The target was a pyruvate kinase C-terminal domain-containing protein from aphids (Aphidinae), and the sequence used may represent a single domain of it.

Target sequence: MLCFQSKPKIDPAHAVSIGCVEVSFKCHAAAIIVITTSGLLAQLIARYRPRRPVLAIVRHGKSARKLSVWRNVIALQYIDPIENIWSKEIENRTRFAMDFGKRKGILHQGNLVLHMSCSKQNAGLTP

The starting design was a 72-residue minibinder: NYRFDFDFEKAENDPLKGEYIAKFIDEDTGDYLIFIIRPYLVRNEEKGTDDLVMEFYDEKGRFLFLIIISEV

Backbone model:
């Protein structure tokens, strides 16, 4: 069974991005960390004008350059060797972003950070 | 124009148990999507703090994405 009527009119990626920004407002997040391959999710989040920086973690310089046009996005290229275990890869990229945020004065001890993921593996595969 | 509506009735019972309903609404057309949100805590052993995980599902119970809120 396929329902095509509502899906073309409301793009779930836009809804997700708006939801991310709204949660960041409500919890007073100091930053939003986004792990993204193409940069698209970071661009969508940026479009909806979060109050704090978006730290977008990408592996390709091309993606980082595309994101540089957005005032509220800091694109960070992660070049360390790829981990075979995806949850470990996400952990490493997240740590990289957190360390950057601390060094630049974006993040301070006690601040909250919002991390966005499209995979349950990032949450430790809870039941 | 878009907005999220959250079902605050479930938050009154214990915000870390059960499921919440969030409605994403296109205000120009009235079209909407329903998300089911399942919150829970995960211990961050390195920091000795808890991360708040919010899992988002569609109406049919399929996983879509999650948001993690953690303390620096």
């Amino acid at each position: 069974m396929l329902c095509f009527q509502s899906k073309p009119k409301i793009d779930p990626a836009h809804a997700v991005s708006i939801g991310c920004v709204e949660v960041s407002f409500k919890c007073h997040a100091a930053a939003i960390i986004v792990i993204t391959t193409s940069g698209l999710l970071a661009q969508l989040i940026a479009r909806y004008r979060p109050r704090r920086p978006v730290l977008a973690i990408v592996r390709h310089g091309k993606s980082a350059r595309k994101l540089s046009v957005w005032r509220n996005v800091i694109a960070l290229q992660y070049i360390d060797p790829i981990e075979n275990i995806w949850s470990k890869e996400i952990e490493n990229r997240t740590r990289f972003a957190m360390d950057f945020g601390k060094r630049k004065g974006i993040l301070h001890q006690g601040n909250l950070v919002l991390h966005m993921s499209c995979s349950k593996q990032n949450a430790g595969l809870t039941p | 124009n878009y907005r999220f509506d959250f079902d605050f009735e479930k938050a009154e019972n214990d915000p870390l148990k059960g499921e919440y309903i969030a409605k994403f609404i296109d205000e120009d057309t009235g079209d909407y999507l329903i998300f089911i949100i399942r919150p829970y805590l995960v211990r961050n052993e390195e920091k000795g703090t808890d991360d708040l995980v919010m899992e988002f599902y569609d109406e049919k119970g399929r996983f879509l994405f999650l948001i993690i809120i953690s303390e620096v």

The site combined a largely nonpolar helical face (target P12 to C27), the loop before it (K7 to I10) and a strand running from G110 to S117. The binder's fifth strand paired with that target strand through backbone hydrogen bonds from residues 66, 68, 70 and 72, while its first three strands faced the helix and loop. All structures and outcomes here came from computation, not from experiment.

## Variant 1: D31R+V42H

Both substitutions lay in binder strand 3, where D31 rested against target I10 and V42 only grazed target A123 and T126. The variant ranked level with the starting design and was not kept. R31 hydrogen-bonded to the backbone of target P8 in place of the I10 contact, and H42 met target L125. These peripheral exchanges apparently brought no net benefit.

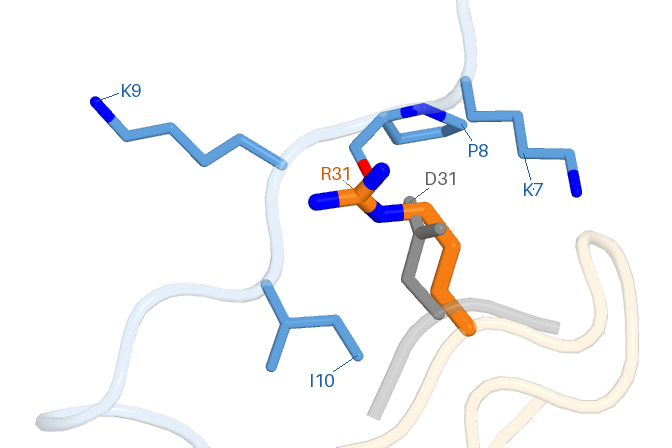
Binder D31R near target K7, P8, K9 and I10, with the old side chain in gray, the new one in orange and target residues in blue. Here and below, any dashes link polar atoms that lie close in one sampled model; a bond that most other predictions lack is treated as absent in the text.

## Variant 2: I67M

Binder I67, in strand 5, touched V23 on the target helix and L114 on the target strand. Methionine was computed to be favorable, and this became the best design so far. M67 kept both contacts and also reached target G19, C20 and M116. Its longer, unbranched side chain probably filled the nonpolar space between helix and strand more completely. Nearby, binder S70 gained a hydrogen bond to target H115.

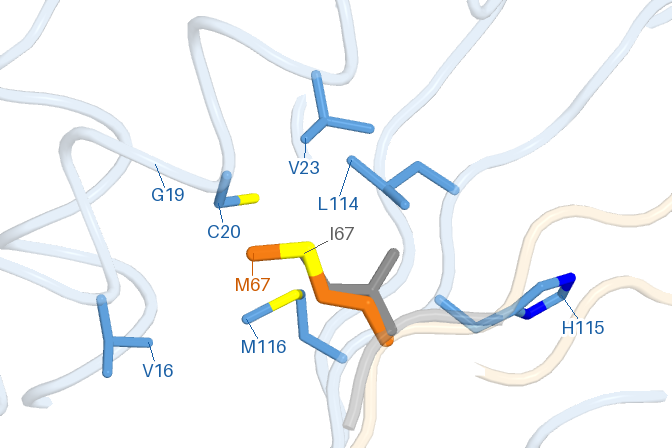
Binder I67M among target G19, C20, V23, L114 and M116.

## Variant 3: F24W+N44V

In strand 2, binder F24 covered target I10, A15 and I18, while N44 in strand 3 touched target T126. The pair ranked worse and was dropped. W24 found no new partners despite its larger ring, V44 made no lasting target contact, and the bond from binder S70 to target H115 disappeared. Crowding at position 24 was a plausible cause, but the loss at 44 could also have mattered.

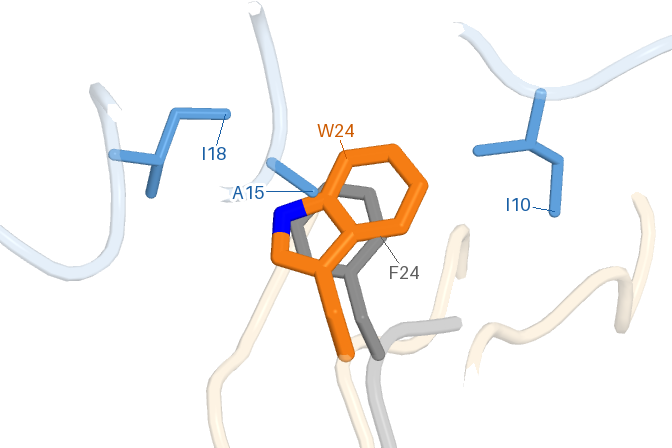
Binder F24W beside target I10, A15 and I18.

## Variant 4: D31E

Binder D31 lay against target K7 and I10 in the best design so far. Lengthening it to glutamate left the ranking essentially unchanged, so aspartate stayed. E31 touched only I10, and binder Y57 lost its hydrogen bond to target K120. The longer acid formed no salt bridge with the nearby target lysines, which may explain why it offered nothing.

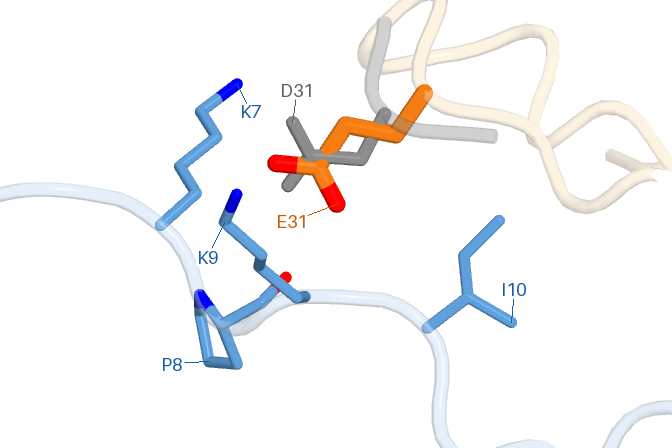
Binder D31E next to target K7, P8, K9 and I10.

## Variant 5: M67I+E71L

Binder M67 spanned target G19, C20, V23, L114 and M116, and E71, further along strand 5, touched target G110 and L112. The combination was computed to be unfavorable and was discarded. I67 retained only L114, whereas L71 had the same partners as the glutamate. Since variant 2 had isolated the advantage of methionine over isoleucine, the reversal at 67 was the likelier cause.

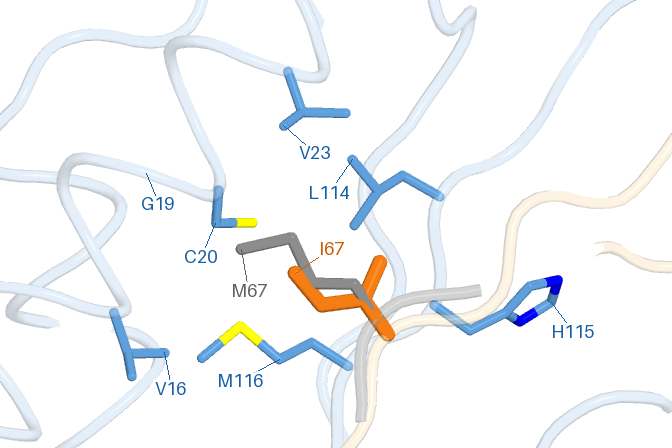
Binder M67I with target G19, C20, V23, L114 and M116.

## Variant 6: I69Y

Binder I69 sat on the same face of strand 5 as M67, against target C27 and L112. With tyrosine there, the design ranked worse, and isoleucine was retained. Y69 still touched C27 and reached target V23 and L114, but it left L112, as did binder E71. A rigid ring with a polar tip probably fitted this nonpolar space less well than a compact aliphatic chain.

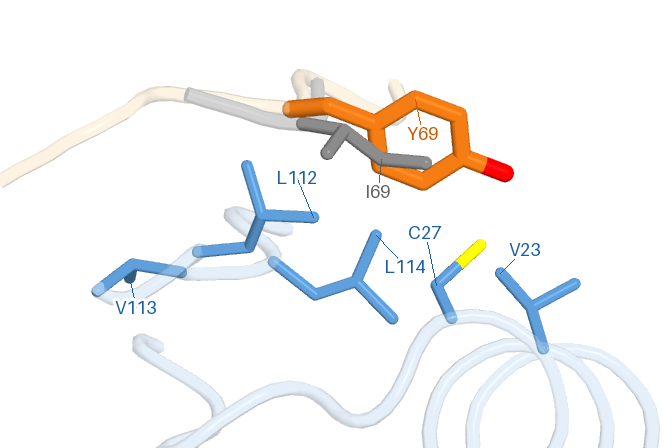
Binder Y69, from substitution I69Y, near target V23, C27, L112 and L114.

## Variant 7: E45L

E45 occupied a binder loop and had no persistent contact with the target. Leucine was computed to be neutral and was not adopted. L45 made no lasting contact either, so its nonpolar surface presumably had nothing on the target to bury against.

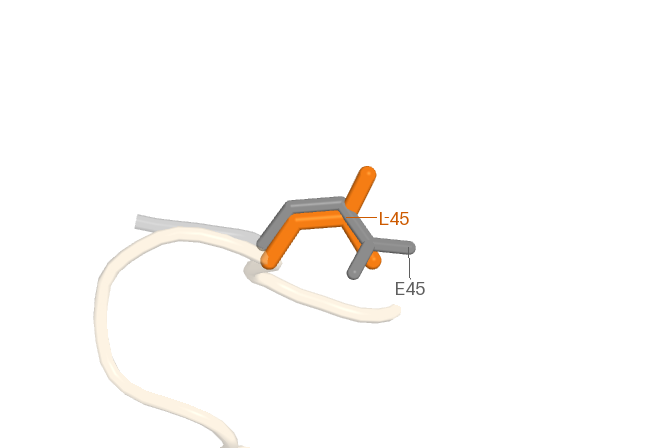
Binder E45L, with no target residue close enough to be drawn.

## Variant 8: Y2F

Binder Y2, in strand 1, leaned on target I18. Removing its hydroxyl made no real difference to the ranking, and tyrosine remained. F2 kept the I18 contact, suggesting that the ring shared by both residues was the part that served the interface.

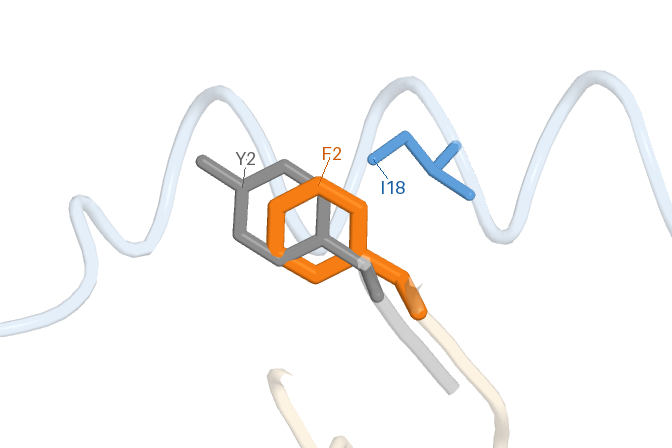
Binder Y2F against target I18.

## Variant 9: S70F

Binder S70 paired with target V113 through its backbone and also hydrogen-bonded to target H115. The phenylalanine variant ranked alongside the best design so far without replacing it. F70 preserved the backbone pairing and lay against target T94, M98, V113 and H115. The added packing may have been offset by losing the H115 bond and the contact between binder V72 and target K102.

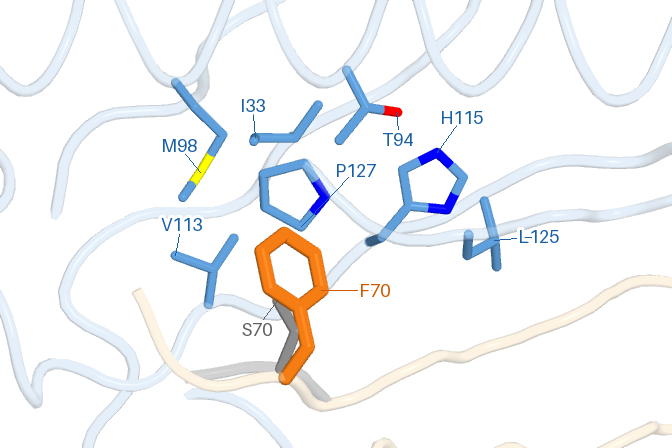
Binder S70F among target T94, M98, V113 and H115.

## Variant 10: I69V+S70W

Two neighbors in strand 5 changed together: binder I69, which touched target C27 and L112, and S70, which bonded to target V113 and H115. The result was computed to be unfavorable, and neither substitution was kept. The shorter V69 no longer reached C27. W70 held the V113 backbone bond and touched target E91 and T94, but lost the H115 bond. Too little volume at 69, too much at 70, or both could have been responsible.

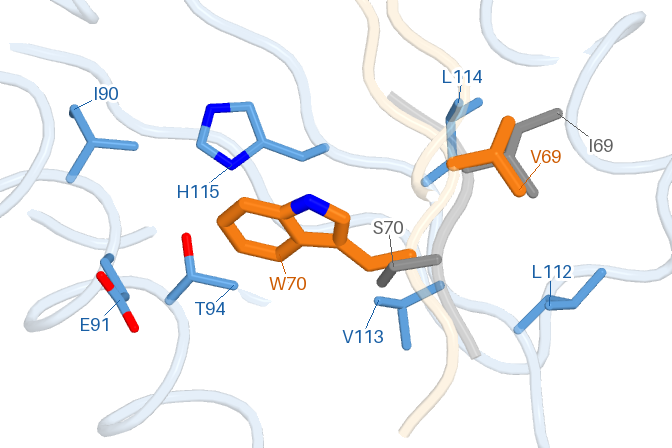
Binder I69V+S70W with target E91, T94, L112, V113 and H115.

## Variant 11: S70A+E71L

Binder S70 again started with its bonds to target V113 and H115, and E71 with its contacts to target G110 and L112. This pair ranked no better and no worse, and was set aside. A70 kept only the backbone bond, while L71 touched the same residues as before. Neither the serine hydroxyl nor the glutamate charge appeared essential, which further implicated M67I in variant 5.

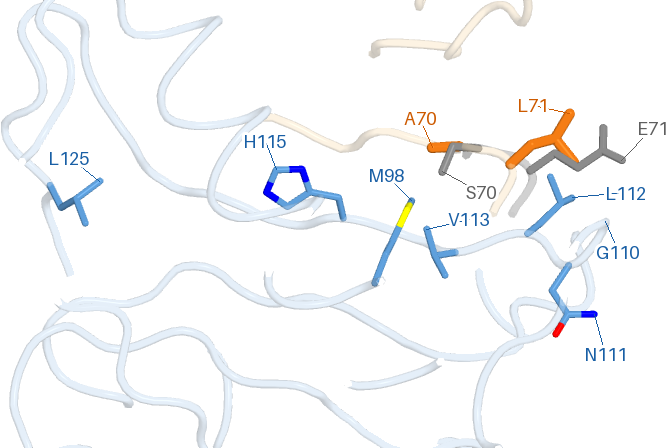
Binder S70A+E71L along target G110, L112, V113 and H115.

## Variant 12: E46D

From a binder loop, E46 formed a salt bridge with target R95. Shortening it to aspartate was computed to have little effect, and glutamate stayed. D46 lost the bridge and had no stable target partner. An ion pair on a loop, competing with water, may have contributed little to begin with.

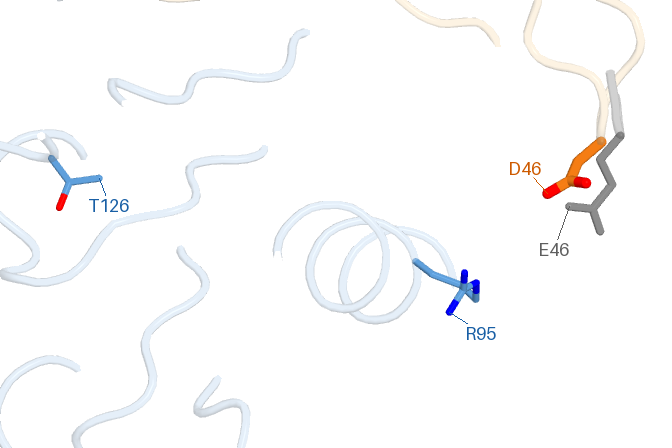
Binder E46D near target R95 and T126.

## Variant 13: V72N

The binder's last residue, V72, touched target M98, K102, L107, H108, Q109 and N111, and made backbone hydrogen bonds with G110 and N111. Asparagine ranked better, giving a new best design so far. N72 kept the backbone pairing and the contacts with M98, K102 and H108, and added a hydrogen bond to the H108 backbone. Although it touched fewer residues, its amide probably suited the exposed backbone of this target loop. Distant contacts shifted too, with binder F63 gaining a backbone bond to target S119 and Y57 losing its bond to target K120, so the cause may not have been purely local.

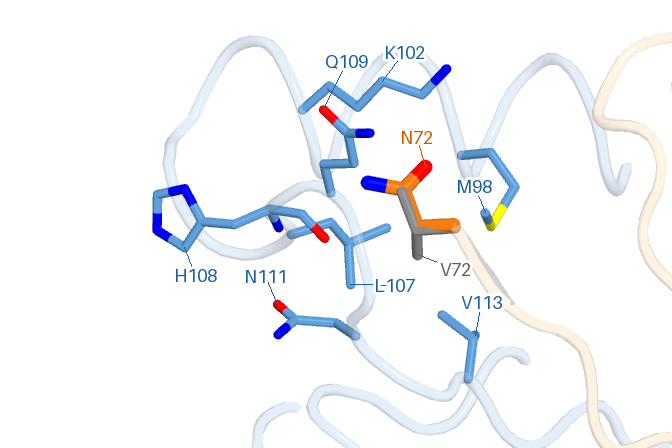
Binder V72N with target M98, K102, L107, H108, Q109 and N111.

## Variant 14: F65Y

Binder F65, in strand 5, contacted target P12, A13, V16 and C118. The ranking held steady with tyrosine, which was not carried forward. Y65 kept its ring against P12, V16 and C118 and hydrogen-bonded to the A13 backbone. The new bond may only have repaid the cost of taking a hydroxyl out of water.

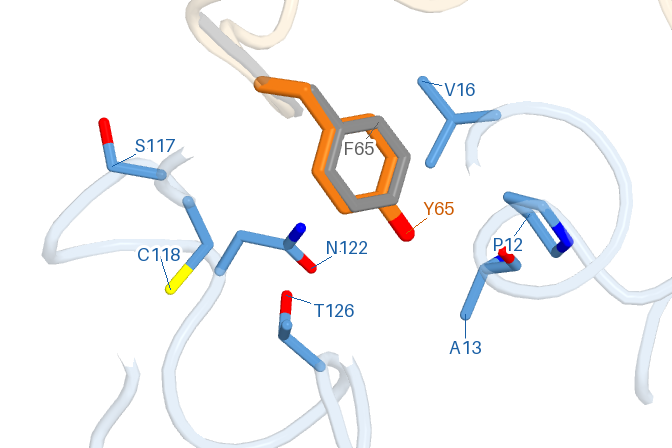
Binder F65Y beside target P12, A13, V16 and C118.

## Variant 15: F24V+D31N

Binder F24 lay across target I10, A15 and I18, and D31 also touched I10. Together the substitutions were computed to be favorable, and both entered the best design so far. V24 kept A15 and I18, while N31 met target K7 and hydrogen-bonded to the P8 backbone. Binder Y2 gained target I10 and Y48, and F4 gained target E22, so the smaller valine may have let strand 1 settle closer. Neither substitution was isolated, although R31 had bonded to the same backbone in variant 1 without an overall gain.

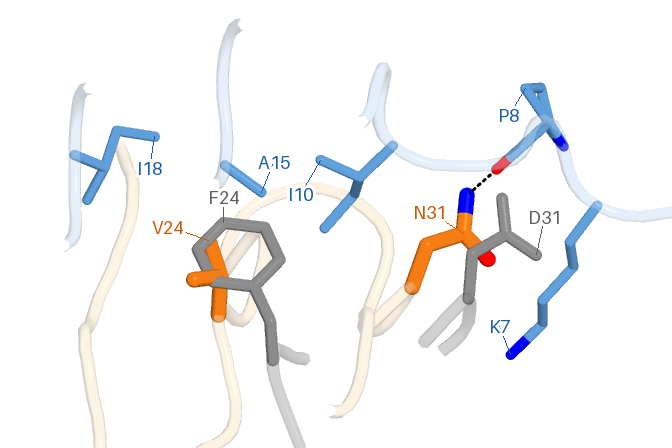
Binder F24V+D31N with target K7, P8, I10, A15 and I18.

## Variant 16: V24W+Y32V

Binder V24 touched target A15 and I18, whereas Y32 in strand 3 merely brushed target I10. This variant ranked far worse and was abandoned. W24 reached I10, and V32 remained marginal, but binder Y2 lost target I10 and F4 lost target E22 and V23. As tryptophan had also accompanied a decline in variant 3, its bulk may have held strand 1 away from the target. Removing Y32 could also have disturbed the binder's own sheet.

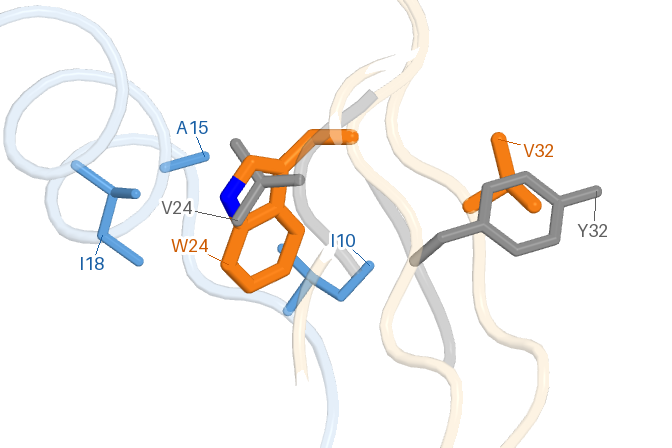
Binder V24W+Y32V near target I10, A15 and I18.

## Variant 17: S70F

This substitution returned in the updated design, where binder S70 still bonded to target V113 and H115. Once more it was computed to be neutral, and serine was retained. F70 kept the backbone bond and touched target M98, V113 and T126, giving up the H115 bond. Packing again seemed to trade evenly for a polar contact.

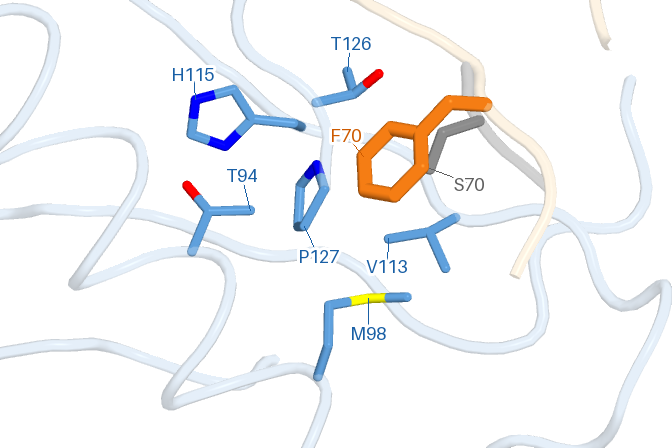
Binder S70F near target M98, V113, H115 and T126.

## Variant 18: I25V+N72L

Binder I25, in strand 2, scarcely reached target I10. N72 touched target M98, K102 and H108 and bonded to the backbones of H108, G110 and N111. The variant ranked about equally and was not taken up. V25 stayed marginal, while L72 lost the H108 bond but added a contact with target L107 and a backbone bond to Q109. These may have compensated, suggesting that an amide was not the only way to fit this position.

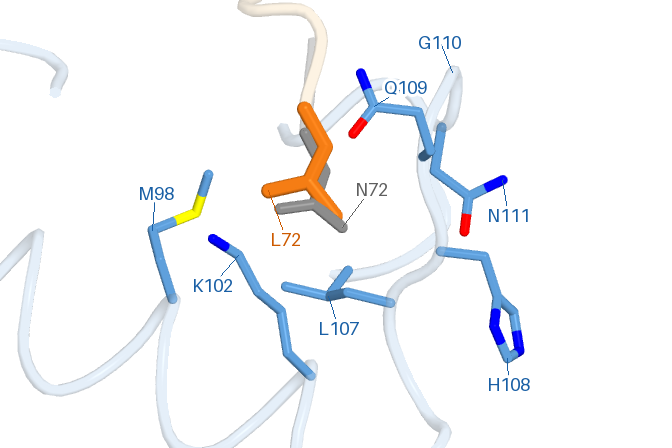
Binder N72L among target M98, K102, L107, H108, Q109 and G110.

## Variant 19: F63Q+E71F

Binder F63, in the loop before strand 5, rested on target C118, S119 and K120, and E71 touched target G110 and L112. The pair was computed to be unfavorable and was not kept. Q63 retained only S119 and F71 only L112, while binder Y2 and F4 lost target contacts as well. Losing the broad ring at 63 or adding one at 71 could each have loosened the fit.

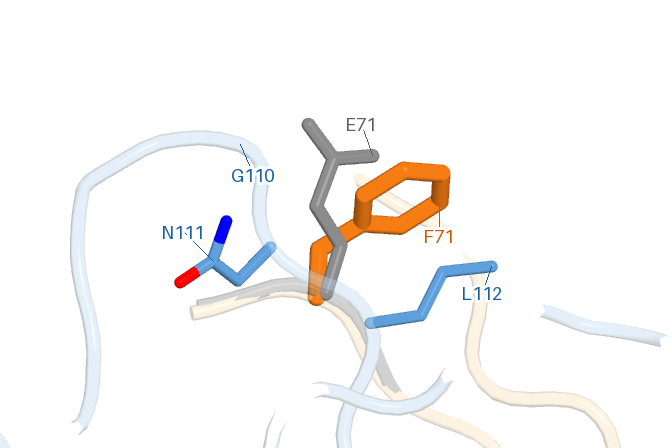
Binder E71F next to target G110, N111 and L112.

## Final design

The best design overall was variant 15, carrying F24V+D31N+I67M+V72N. It ranked far better than the start, and its interface was predicted with confidence.

Final sequence: NYRFDFDFEKAENDPLKGEYIAKVIDEDTGNYLIFIIRPYLVRNEEKGTDDLVMEFYDEKGRFLFLMIISEN

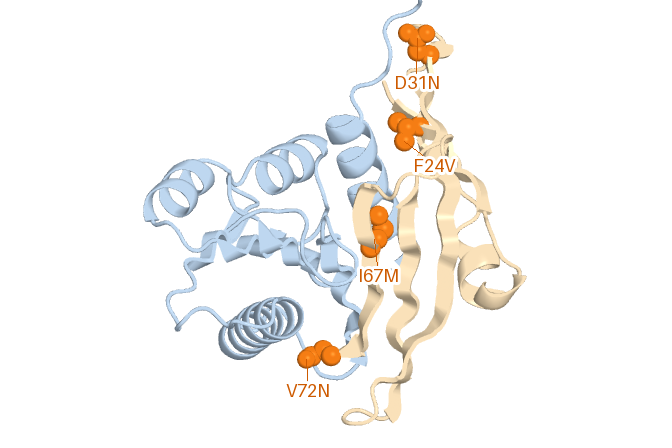
The final complex, with the target in pale blue, the binder in pale orange and the side chains that differ from the start as orange spheres.

## What the target wanted from a binder

The predictions favored a binder strand paired with the target strand through the backbones of positions 66, 68, 70 and 72, with nonpolar side chains filling the space beside the target helix. Position 67 did best with long, flexible methionine, reaching target C20, V23, L114 and M116. Position 69 suited isoleucine, against target C27 and L112. At 72, asparagine bonded to the target H108 backbone and was preferred to valine, with leucine appearing comparable.

Across the target helix and its preceding loop, the predictions favored small valine at binder position 24 together with asparagine at 31. Binder aromatics at 2, 4, 8, 35 and 65 covered the helix, and F63 lay over target C118 to K120. Of these, 2 and 65 accepted either phenylalanine or tyrosine. Position 70 tolerated serine, alanine or phenylalanine with its backbone pairing intact, and the changes at loop positions 45 and 46 mattered little.

The predictions argued against isoleucine at 67 and tyrosine at 69. They also discouraged tryptophan at 24, I69V+S70W and F63Q+E71F, though these were seen only in paired substitutions. Extra contacts or a new hydrogen bond did not reliably improve a design, and the modelled gains seemed to depend on matching each side chain's size and shape to the space available.